Designing a nanobody against a ribonuclease P protein

The target is the protein component of ribonuclease P from Chitinophagia, part of the enzyme that trims transfer RNA precursors. The site lies mainly on helices and adjoining loops, including the end of the chain. Structures and changes in binding here are all computed, not measured.

Target sequence: MSKIFTYQKKDKLKSRKQTQNLFSFGKSMTNAPLRLIYTLEKIETTDAANPMDLVLQAGVGAPTKQFKKAVQRNRVKRLLREAYRLAKPAFIAQLPLKDMRLNLFVLYMDTNVLPQSEINAKMVGLLNQLVKRIYGQA

Starting nanobody: QVQLVESGGGLVQAGGSLRLSCAASGITISTYAMAWYRQDPGKQRALVARIFNFSLTEYDDSVKGRFTISRDNAKNTVHLQMNSLKPEDTAVYYCNARLGLGRPQYWGQGTQVTVSS

A model of the two together, with the target as the first chain:
Amino acid sequence: MSKIFTYQKKDKLKSRKQTQNLFSFGKSMTNAPLRLIYTLEKIETTDAANPMDLVLQAGVGAPTKQFKKAVQRNRVKRLLREAYRLAKPAFIAQLPLKDMRLNLFVLYMDTNVLPQSEINAKMVGLLNQLVKRIYGQA
Amino acid sequence: QVQLVESGGGLVQAGGSLRLSCAASGITISTYAMAWYRQDPGKQRALVARIFNFSLTEYDDSVKGRFTISRDNAKNTVHLQMNSLKPEDTAVYYCNARLGLGRPQYWGQGTQVTVSS
């Protein structure tokens, strides 16, 4: 744990509660070896004339079940963060949602770690599945 | 006032093609997810194809490979190219514009497509 973690105890607790809520009530989808869990909630707004852009929060994980060593989990998380960073602009552009909060978490669910380029492609496919699901709920 | 006006429907023989068009006014379609839905008598409208506000598309399994949705943001129009038509494709087709969940969506009046065997 970093020194920032102890200094920002309120943020830690809120982040843990958000993560617990996500895994308890979130919906999931898979593009193996990636699994995405998300919640999509309406934000209460006081100004209907100025709708708020989508609030997007994302996390990544390398579960201990698949990755016993911390160094390998950190490597997998770095690969996932880079893939998400690259995919995020197109993903957001395809979500013209207003007054919504999207929390998502992407897990790597296989012990075999793919190259970065393949993880990138899997991330794009997974996020595209999410876009389609969100709009499929007419 | 938002209007979506469909055109291009009609009667066509099985195996033929039609191109549906939807002209939008009162909105700029580049920020909307645009779609075509179909309605059979006594049933709810069902998604046929959607094009999102970037490049992503989706299709009902029954039309994949035969139908193509496209849009022309400059002309504020969306199209459905319908190839290899089957009698089962007979329905009223509606243009739809959707910005996001919890926001109004807009519907056209529909255009009849009839495919004779």
């Amino acid at each position: 744990m970093s020194k920032i973690f102890t200094y920002q105890k309120k943020d830690k607790l809120k982040s843990r509660k958000q993560t617990q809520n996500l895994f308890s009530f979130g919906k999931s989808m898979t593009n193996a070896p990636l699994r995405l869990i998300y919640t999509l909630e309406k934000i209460e707004t006081t100004d209907a004339a100025n709708p708020m852009d989508l609030v997007l929060q994302a996390g990544v994980g390398a579960p201990t079940k698949q990755f016993k060593k911390a160094v390998q989990r950190n490597r997998v998380k770095r690969l996932l963060r880079e893939a998400y960073r690259l995919a995020k602009p197109a993903f957001i552009a395809q979500l013209p949602l207003k007054d919504m909060r999207l929390n998502l978490f992407v897990l790597y669910m296989d012990t075999n770690v793919l190259p970065q380029s393949e993880i990138n492609a899997k991330m794009v496919g997974l996020l595209n599945q999410l876009v389609k699901r969100i709009y499929g709920q007419a | 006032q938002v209007q979506l006006v469909e055109s291009g429907g009609g009667l066509v023989q099985a195996g033929g093609s039609l191109r549906l068009s939807c002209a939008a006014s009162g909105i700029t379609i580049s920020t909307y997810a645009m779609a075509w839905y179909r309605q059979d008598p006594g049933k709810q409208r069902a998604l046929v194809a959607r094009i999102f506000n970037f490049s992503l598309t989706e299709y009902d399994d029954s039309v994949k490979g035969r139908f193509t949705i496209s849009r022309d943001n400059a002309k504020n129009t969306v199209h459905l190219q319908m190839n290899s038509l089957k009698p089962e494709d007979t329905a009223v087709y509606y243009c739809n514009a959707r910005l996001g969940l919890g926001r109004p969506q807009y519907w056209g009046q529909g255009t009849q497509v009839t495919v004779s065997s």

Numbering runs sequentially along each chain, rather than by an antibody scheme. The starting binder, our initial lead, meets the target mostly through its CDR2 and CDR3 loops.

We begin with leucine in place of the binder's Asn53, which hydrogen-bonds to the backbone of target Ala93, and aspartate in place of Glu58, which rests against target Lys132. In this model, the pair appears to leave the binder better at binding. Leu53 grazes Ala93 and Pro96, Asp58 stays against Lys132, and binder Leu56 loses a backbone hydrogen bond to Gln94. These contacts do not explain the gain, but both mutations carry forward.

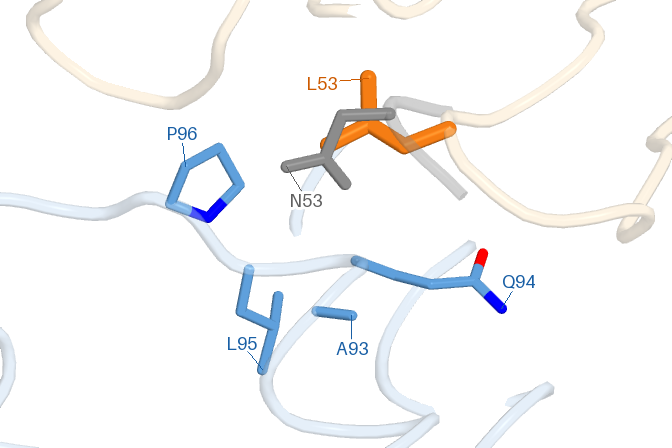
Leucine in place of Asn53 near Ala93 and Pro96, with the old side chain gray, the new one orange and target residues blue. These views use one predicted model apiece and draw its polar contacts as dashes; only those that persist from model to model count as bonds in the text.

The next design has glutamate in place of Ala33, tyrosine in place of Phe52 and tryptophan in place of Asp58. Ala33 touches target Tyr135, Phe52 touches Val131, Lys132 and Tyr135, and Asp58 touches Lys132. What these mutations do is sharply reduce predicted binding. No reliable complex emerges, and the lead stands. Added charge or bulk may be responsible, but we cannot separate the effects.

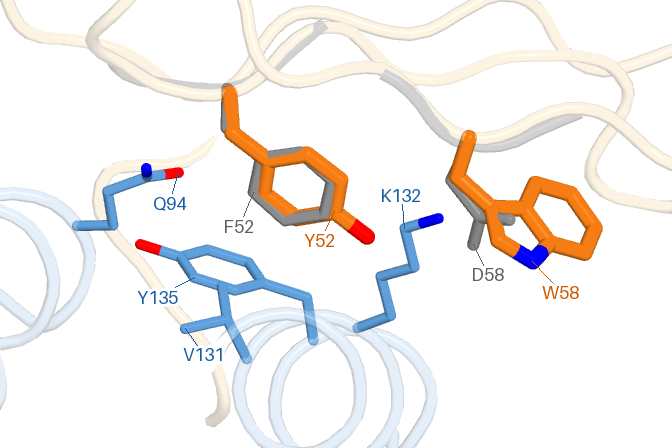
Tyrosine at 52 and tryptophan at 58, overlaid on the earlier pose near Val131, Lys132 and Tyr135.

Now consider valine alone in place of Phe52, whose ring lies across the target's Val131, Lys132 and Tyr135. This variant is predicted to engage the target far less strongly than the current lead, and is dropped. The model cannot place it with confidence. Valine is hydrophobic too, but probably too short to cover this surface.

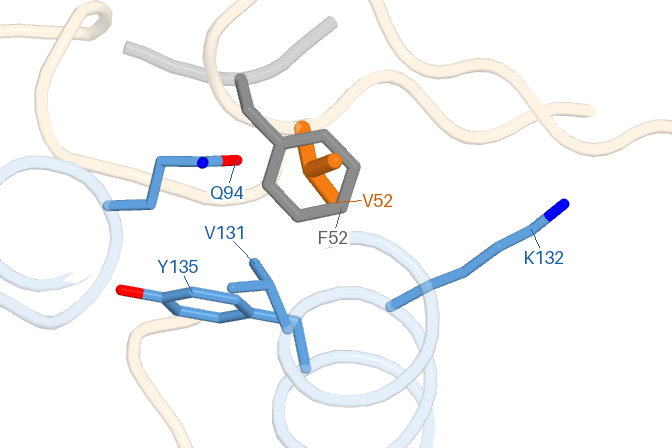
Valine in place of Phe52, with Val131, Lys132 and Tyr135.

Next comes tyrosine in place of that same Phe52, with isoleucine in place of Phe54, which touches target Ala90 and Gln94. After these mutations, the modelled binder holds on more tightly, and it becomes the current lead. Tyr52 lies against Lys132 and Tyr135, and Ile54 against Gln94. Binder Leu53 now reaches Gln94 and Tyr135, and Leu101 reaches Leu40, although Leu56 leaves Gln94 and Leu99 loses its backbone hydrogen bond to Tyr135. The loops may simply seat better. Tyrosine is evidently tolerated at 52, which points suspicion for the earlier loss toward Glu33 or Trp58.

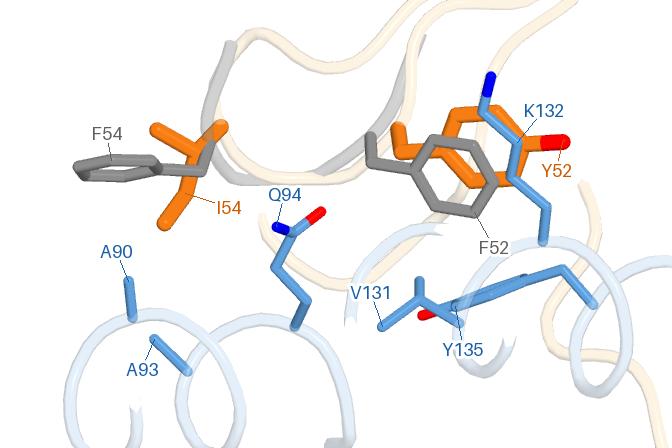
Tyrosine at 52 and isoleucine at 54, with Ala90, Gln94, Lys132 and Tyr135.

Take arginine in place of Thr31, glutamine in place of Leu56 and asparagine in place of Asp58. Thr31 brushes target Pro96 and Tyr135, Leu56 nestles against Asn128, Val131 and Lys132, and Asp58 now forms a salt bridge with Lys132. The combination leaves the predicted hold much looser and is set aside. No dependable pose results. Losing a nonpolar contact or the charge pair could each be costly.

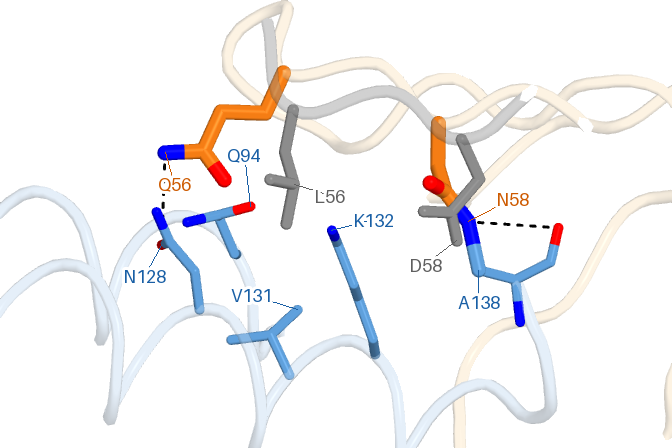
Glutamine at 56 and asparagine at 58, with Asn128, Val131 and Lys132.

Another design puts aspartate in place of Tyr52, which touches target Lys132 and Tyr135, and leucine in place of Gly102, which shares a backbone hydrogen bond with target Ala138. In this model, the binder appears far worse at binding, so neither is kept. Its position is uncertain. Aspartate removes the ring, while leucine may restrict a backbone that needs glycine's freedom.

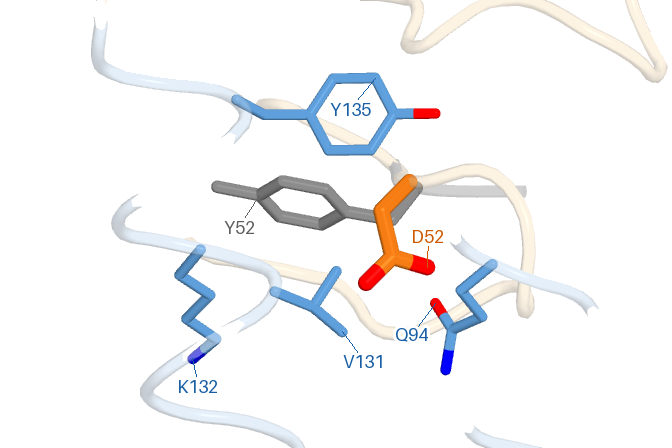
Aspartate in place of Tyr52, overlaid on the earlier pose near Lys132 and Tyr135.

We turn to proline in place of Leu56, the residue against target Asn128, Val131 and Lys132, and isoleucine in place of Leu99, which only skims target Tyr135. What they do, basically, is cut predicted binding severely, and the lead stays. There is no trustworthy pose to inspect, though proline could both distort the loop and remove leucine's reach.

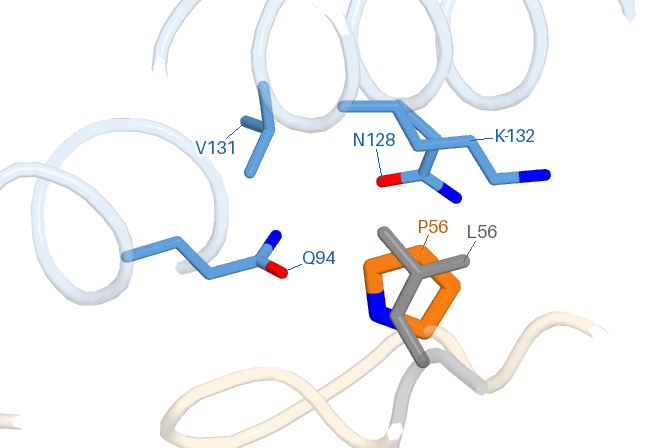
Proline in place of Leu56, with Asn128, Val131 and Lys132.

At those same positions, with the same starting contacts, try tryptophan in place of Leu56 and phenylalanine in place of Leu99. This variant engages the target far less strongly in the prediction and is discarded. Again the model finds no convincing arrangement. Either large ring might crowd the interface.

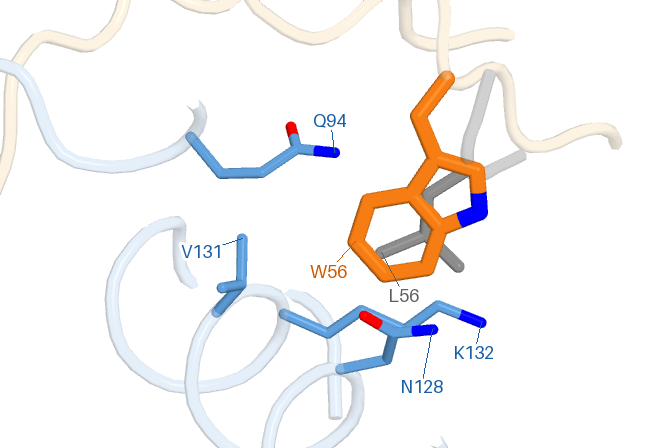
Tryptophan in place of Leu56, with Gln94, Asn128, Val131 and Lys132.

Now put alanine in place of Gly100, which lightly touches the target's Ile134, Tyr135 and Gln137. Afterwards the binder is expected to hold on more tightly, and it takes over as the current lead. Ala100 packs against Leu97 and Tyr135, while binder Leu101 trades its packing on Ile134 for a backbone hydrogen bond to it. The added methyl group probably fills a small hydrophobic space and may steady the loop.

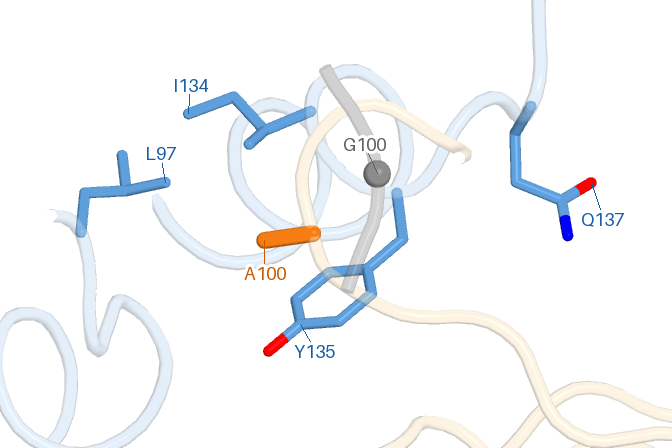
Alanine in place of Gly100, with Leu97, Ile134 and Tyr135.

The following design has glycine in place of Ser55, aspartate in place of Leu99 and arginine in place of Pro104. Of the old residues, only Leu99 consistently meets the target, brushing Tyr135. The mutations leave the computed hold tighter, and all carry forward. Asp99 still just brushes Tyr135, and the others make no lasting contact. The contacts offer no explanation, though loop shape might matter.

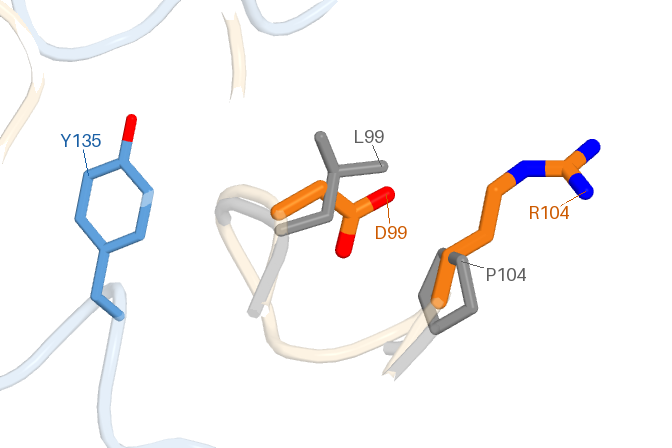
Aspartate at 99 and arginine at 104, with Tyr135.

Consider phenylalanine in place of Leu53 and isoleucine in place of Leu56. Leu53 lies against target Gln94, Pro96 and Tyr135, with a backbone hydrogen bond to Gln94, while Leu56 still touches Asn128, Val131 and Lys132. In this model, the pair appears to leave the binder much worse at binding, and is dropped. No clear pose forms. Both replacements are hydrophobic, suggesting that shape matters at one position or both.

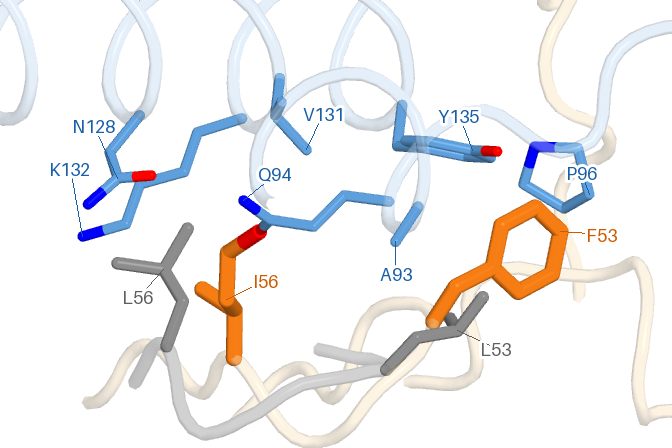
Phenylalanine at 53 and isoleucine at 56, with Gln94, Pro96, Val131 and Tyr135.

Next is tryptophan alone in place of Leu56, on the target's Asn128, Val131 and Lys132. What it does is greatly reduce predicted binding, so leucine stays. Trp56 keeps Asn128 and Lys132 but misses Val131. Binder Ile54 picks up Ala90, yet both it and Leu53 lose their backbone hydrogen bonds to Gln94. The ring seems too large to fit without displacing the loop.

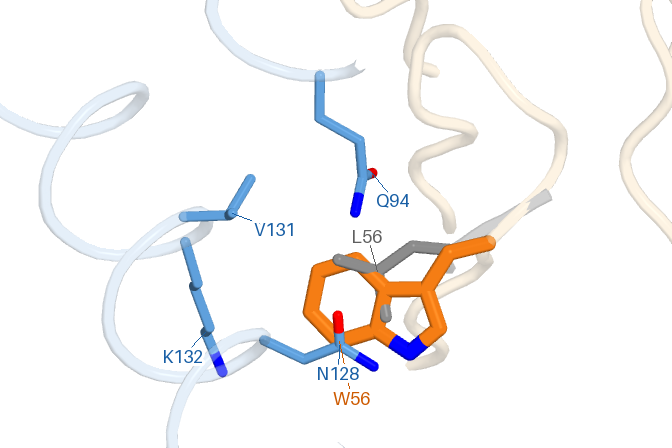
Tryptophan in place of Leu56, with Gln94, Asn128, Val131 and Lys132.

Another design has glutamine in place of both Ile54 and Leu56. Ile54 touches target Ala93 and Gln94, hydrogen-bonding to the latter through the backbone, and Leu56 has its usual partners. The modelled variant engages the target far less strongly than the current lead, which stands. Gln54 only packs against Gln94, and Gln56 hydrogen-bonds to Gln94 but loses Val131. Binder Arg50 and Arg98 gain contacts with Gly136 and Ala138 respectively, while Leu53 loses its bond to Gln94, and Ala100 and Leu101 leave Leu97. A new polar bond apparently cannot repay the lost hydrophobic packing.

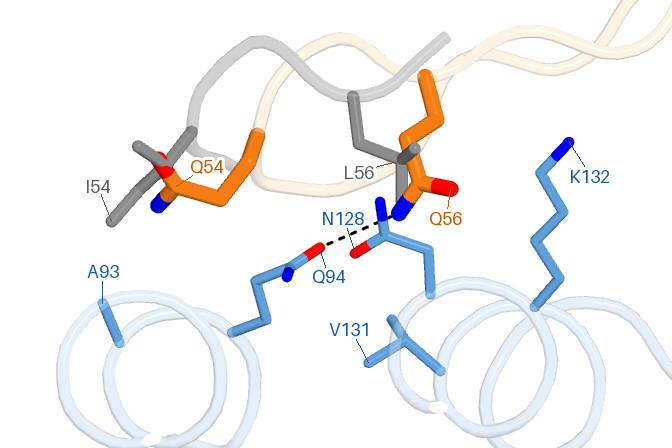
Glutamines at 54 and 56, with Ala93, Gln94, Val131 and Lys132.

Now take arginine in place of Tyr52, which currently covers the target's Val131, Lys132 and Tyr135. After this mutation, the binder is predicted to hold on far more loosely, and tyrosine is retained. No credible pose is found. Arginine lacks the aromatic ring and may be repelled by Lys132.

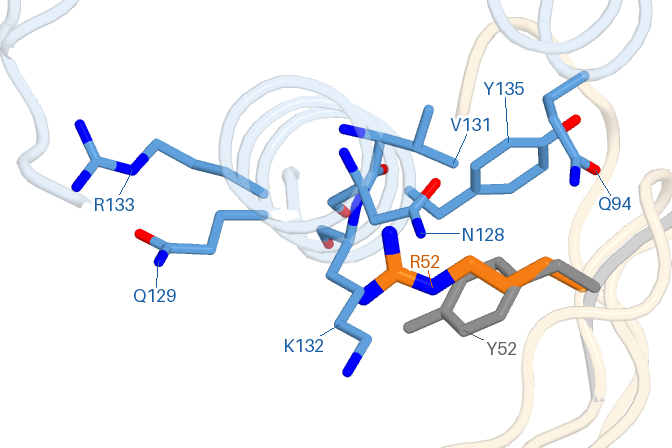
Arginine in place of Tyr52, overlaid on the earlier pose near Val131, Lys132, Arg133 and Tyr135.

Consider glutamate in place of Asp58, the salt-bridge partner of target Lys132, with threonine in place of Gly102, now grazing target Gln137 and Ala138. These leave the predicted hold much looser and are not kept. Glu58 touches Lys132 without the salt bridge, and Thr102 makes no steady contact. Binder Ala100 loses Leu97, although Ile54 gains Ala90 and Arg103 hydrogen-bonds to the backbone of Ile134. A misplaced charge, a shifted CDR3, or both could account for the loss.

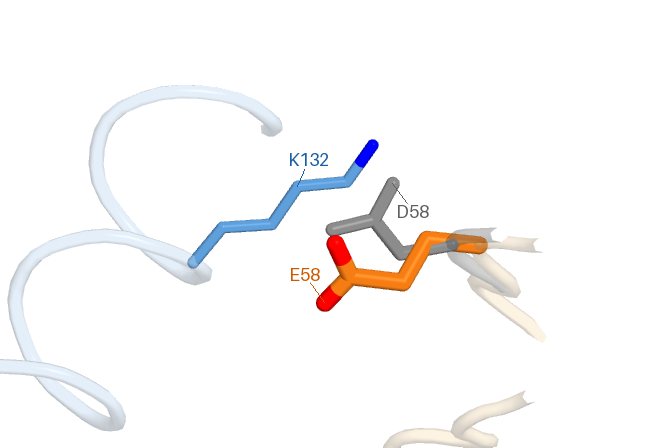
Glutamate in place of Asp58, with Lys132.

The best design overall is therefore the current lead, carrying Tyr52, Leu53, Ile54, Gly55, Asp58, Asp99, Ala100 and Arg104. It is predicted to bind far better than the starting nanobody, with moderate confidence in the modelled interface.

Final sequence: QVQLVESGGGLVQAGGSLRLSCAASGITISTYAMAWYRQDPGKQRALVARIYLIGLTDYDDSVKGRFTISRDNAKNTVHLQMNSLKPEDTAVYYCNARDALGRRQYWGQGTQVTVSS

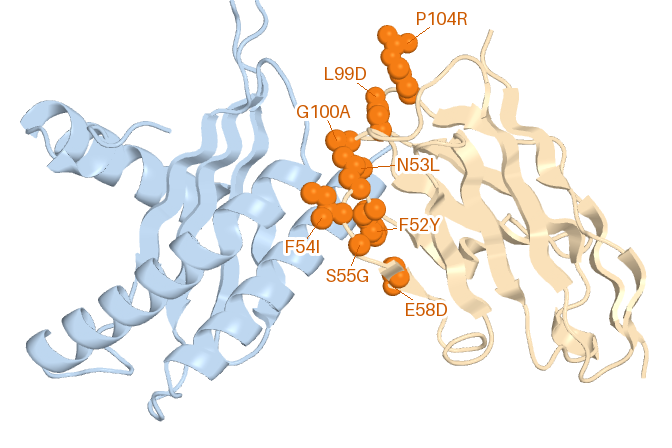
The final complex, with the target pale blue, the binder pale orange and side chains that differ from the start as orange spheres.

What does this target want? The predictions favor a close, largely hydrophobic fit: an aromatic ring at binder position 52 across the target's Val131, Lys132 and Tyr135, and leucine at 56 against Asn128, Val131 and Lys132. Alanine at 100 suits the space beside Leu97 and Tyr135, with Leu101 reaching Leu97 and Met100. They also favor aliphatic residues at 53 and 54 along Gln94, and aspartate at 58 paired with Lys132, although these were never tested singly.

The predictions argue against small or charged residues at 52 and against tryptophan at 56. Every other replacement of Leu56, and each replacement of Gly102, also came with a large predicted loss, though always alongside other mutations, so those positions are best left alone.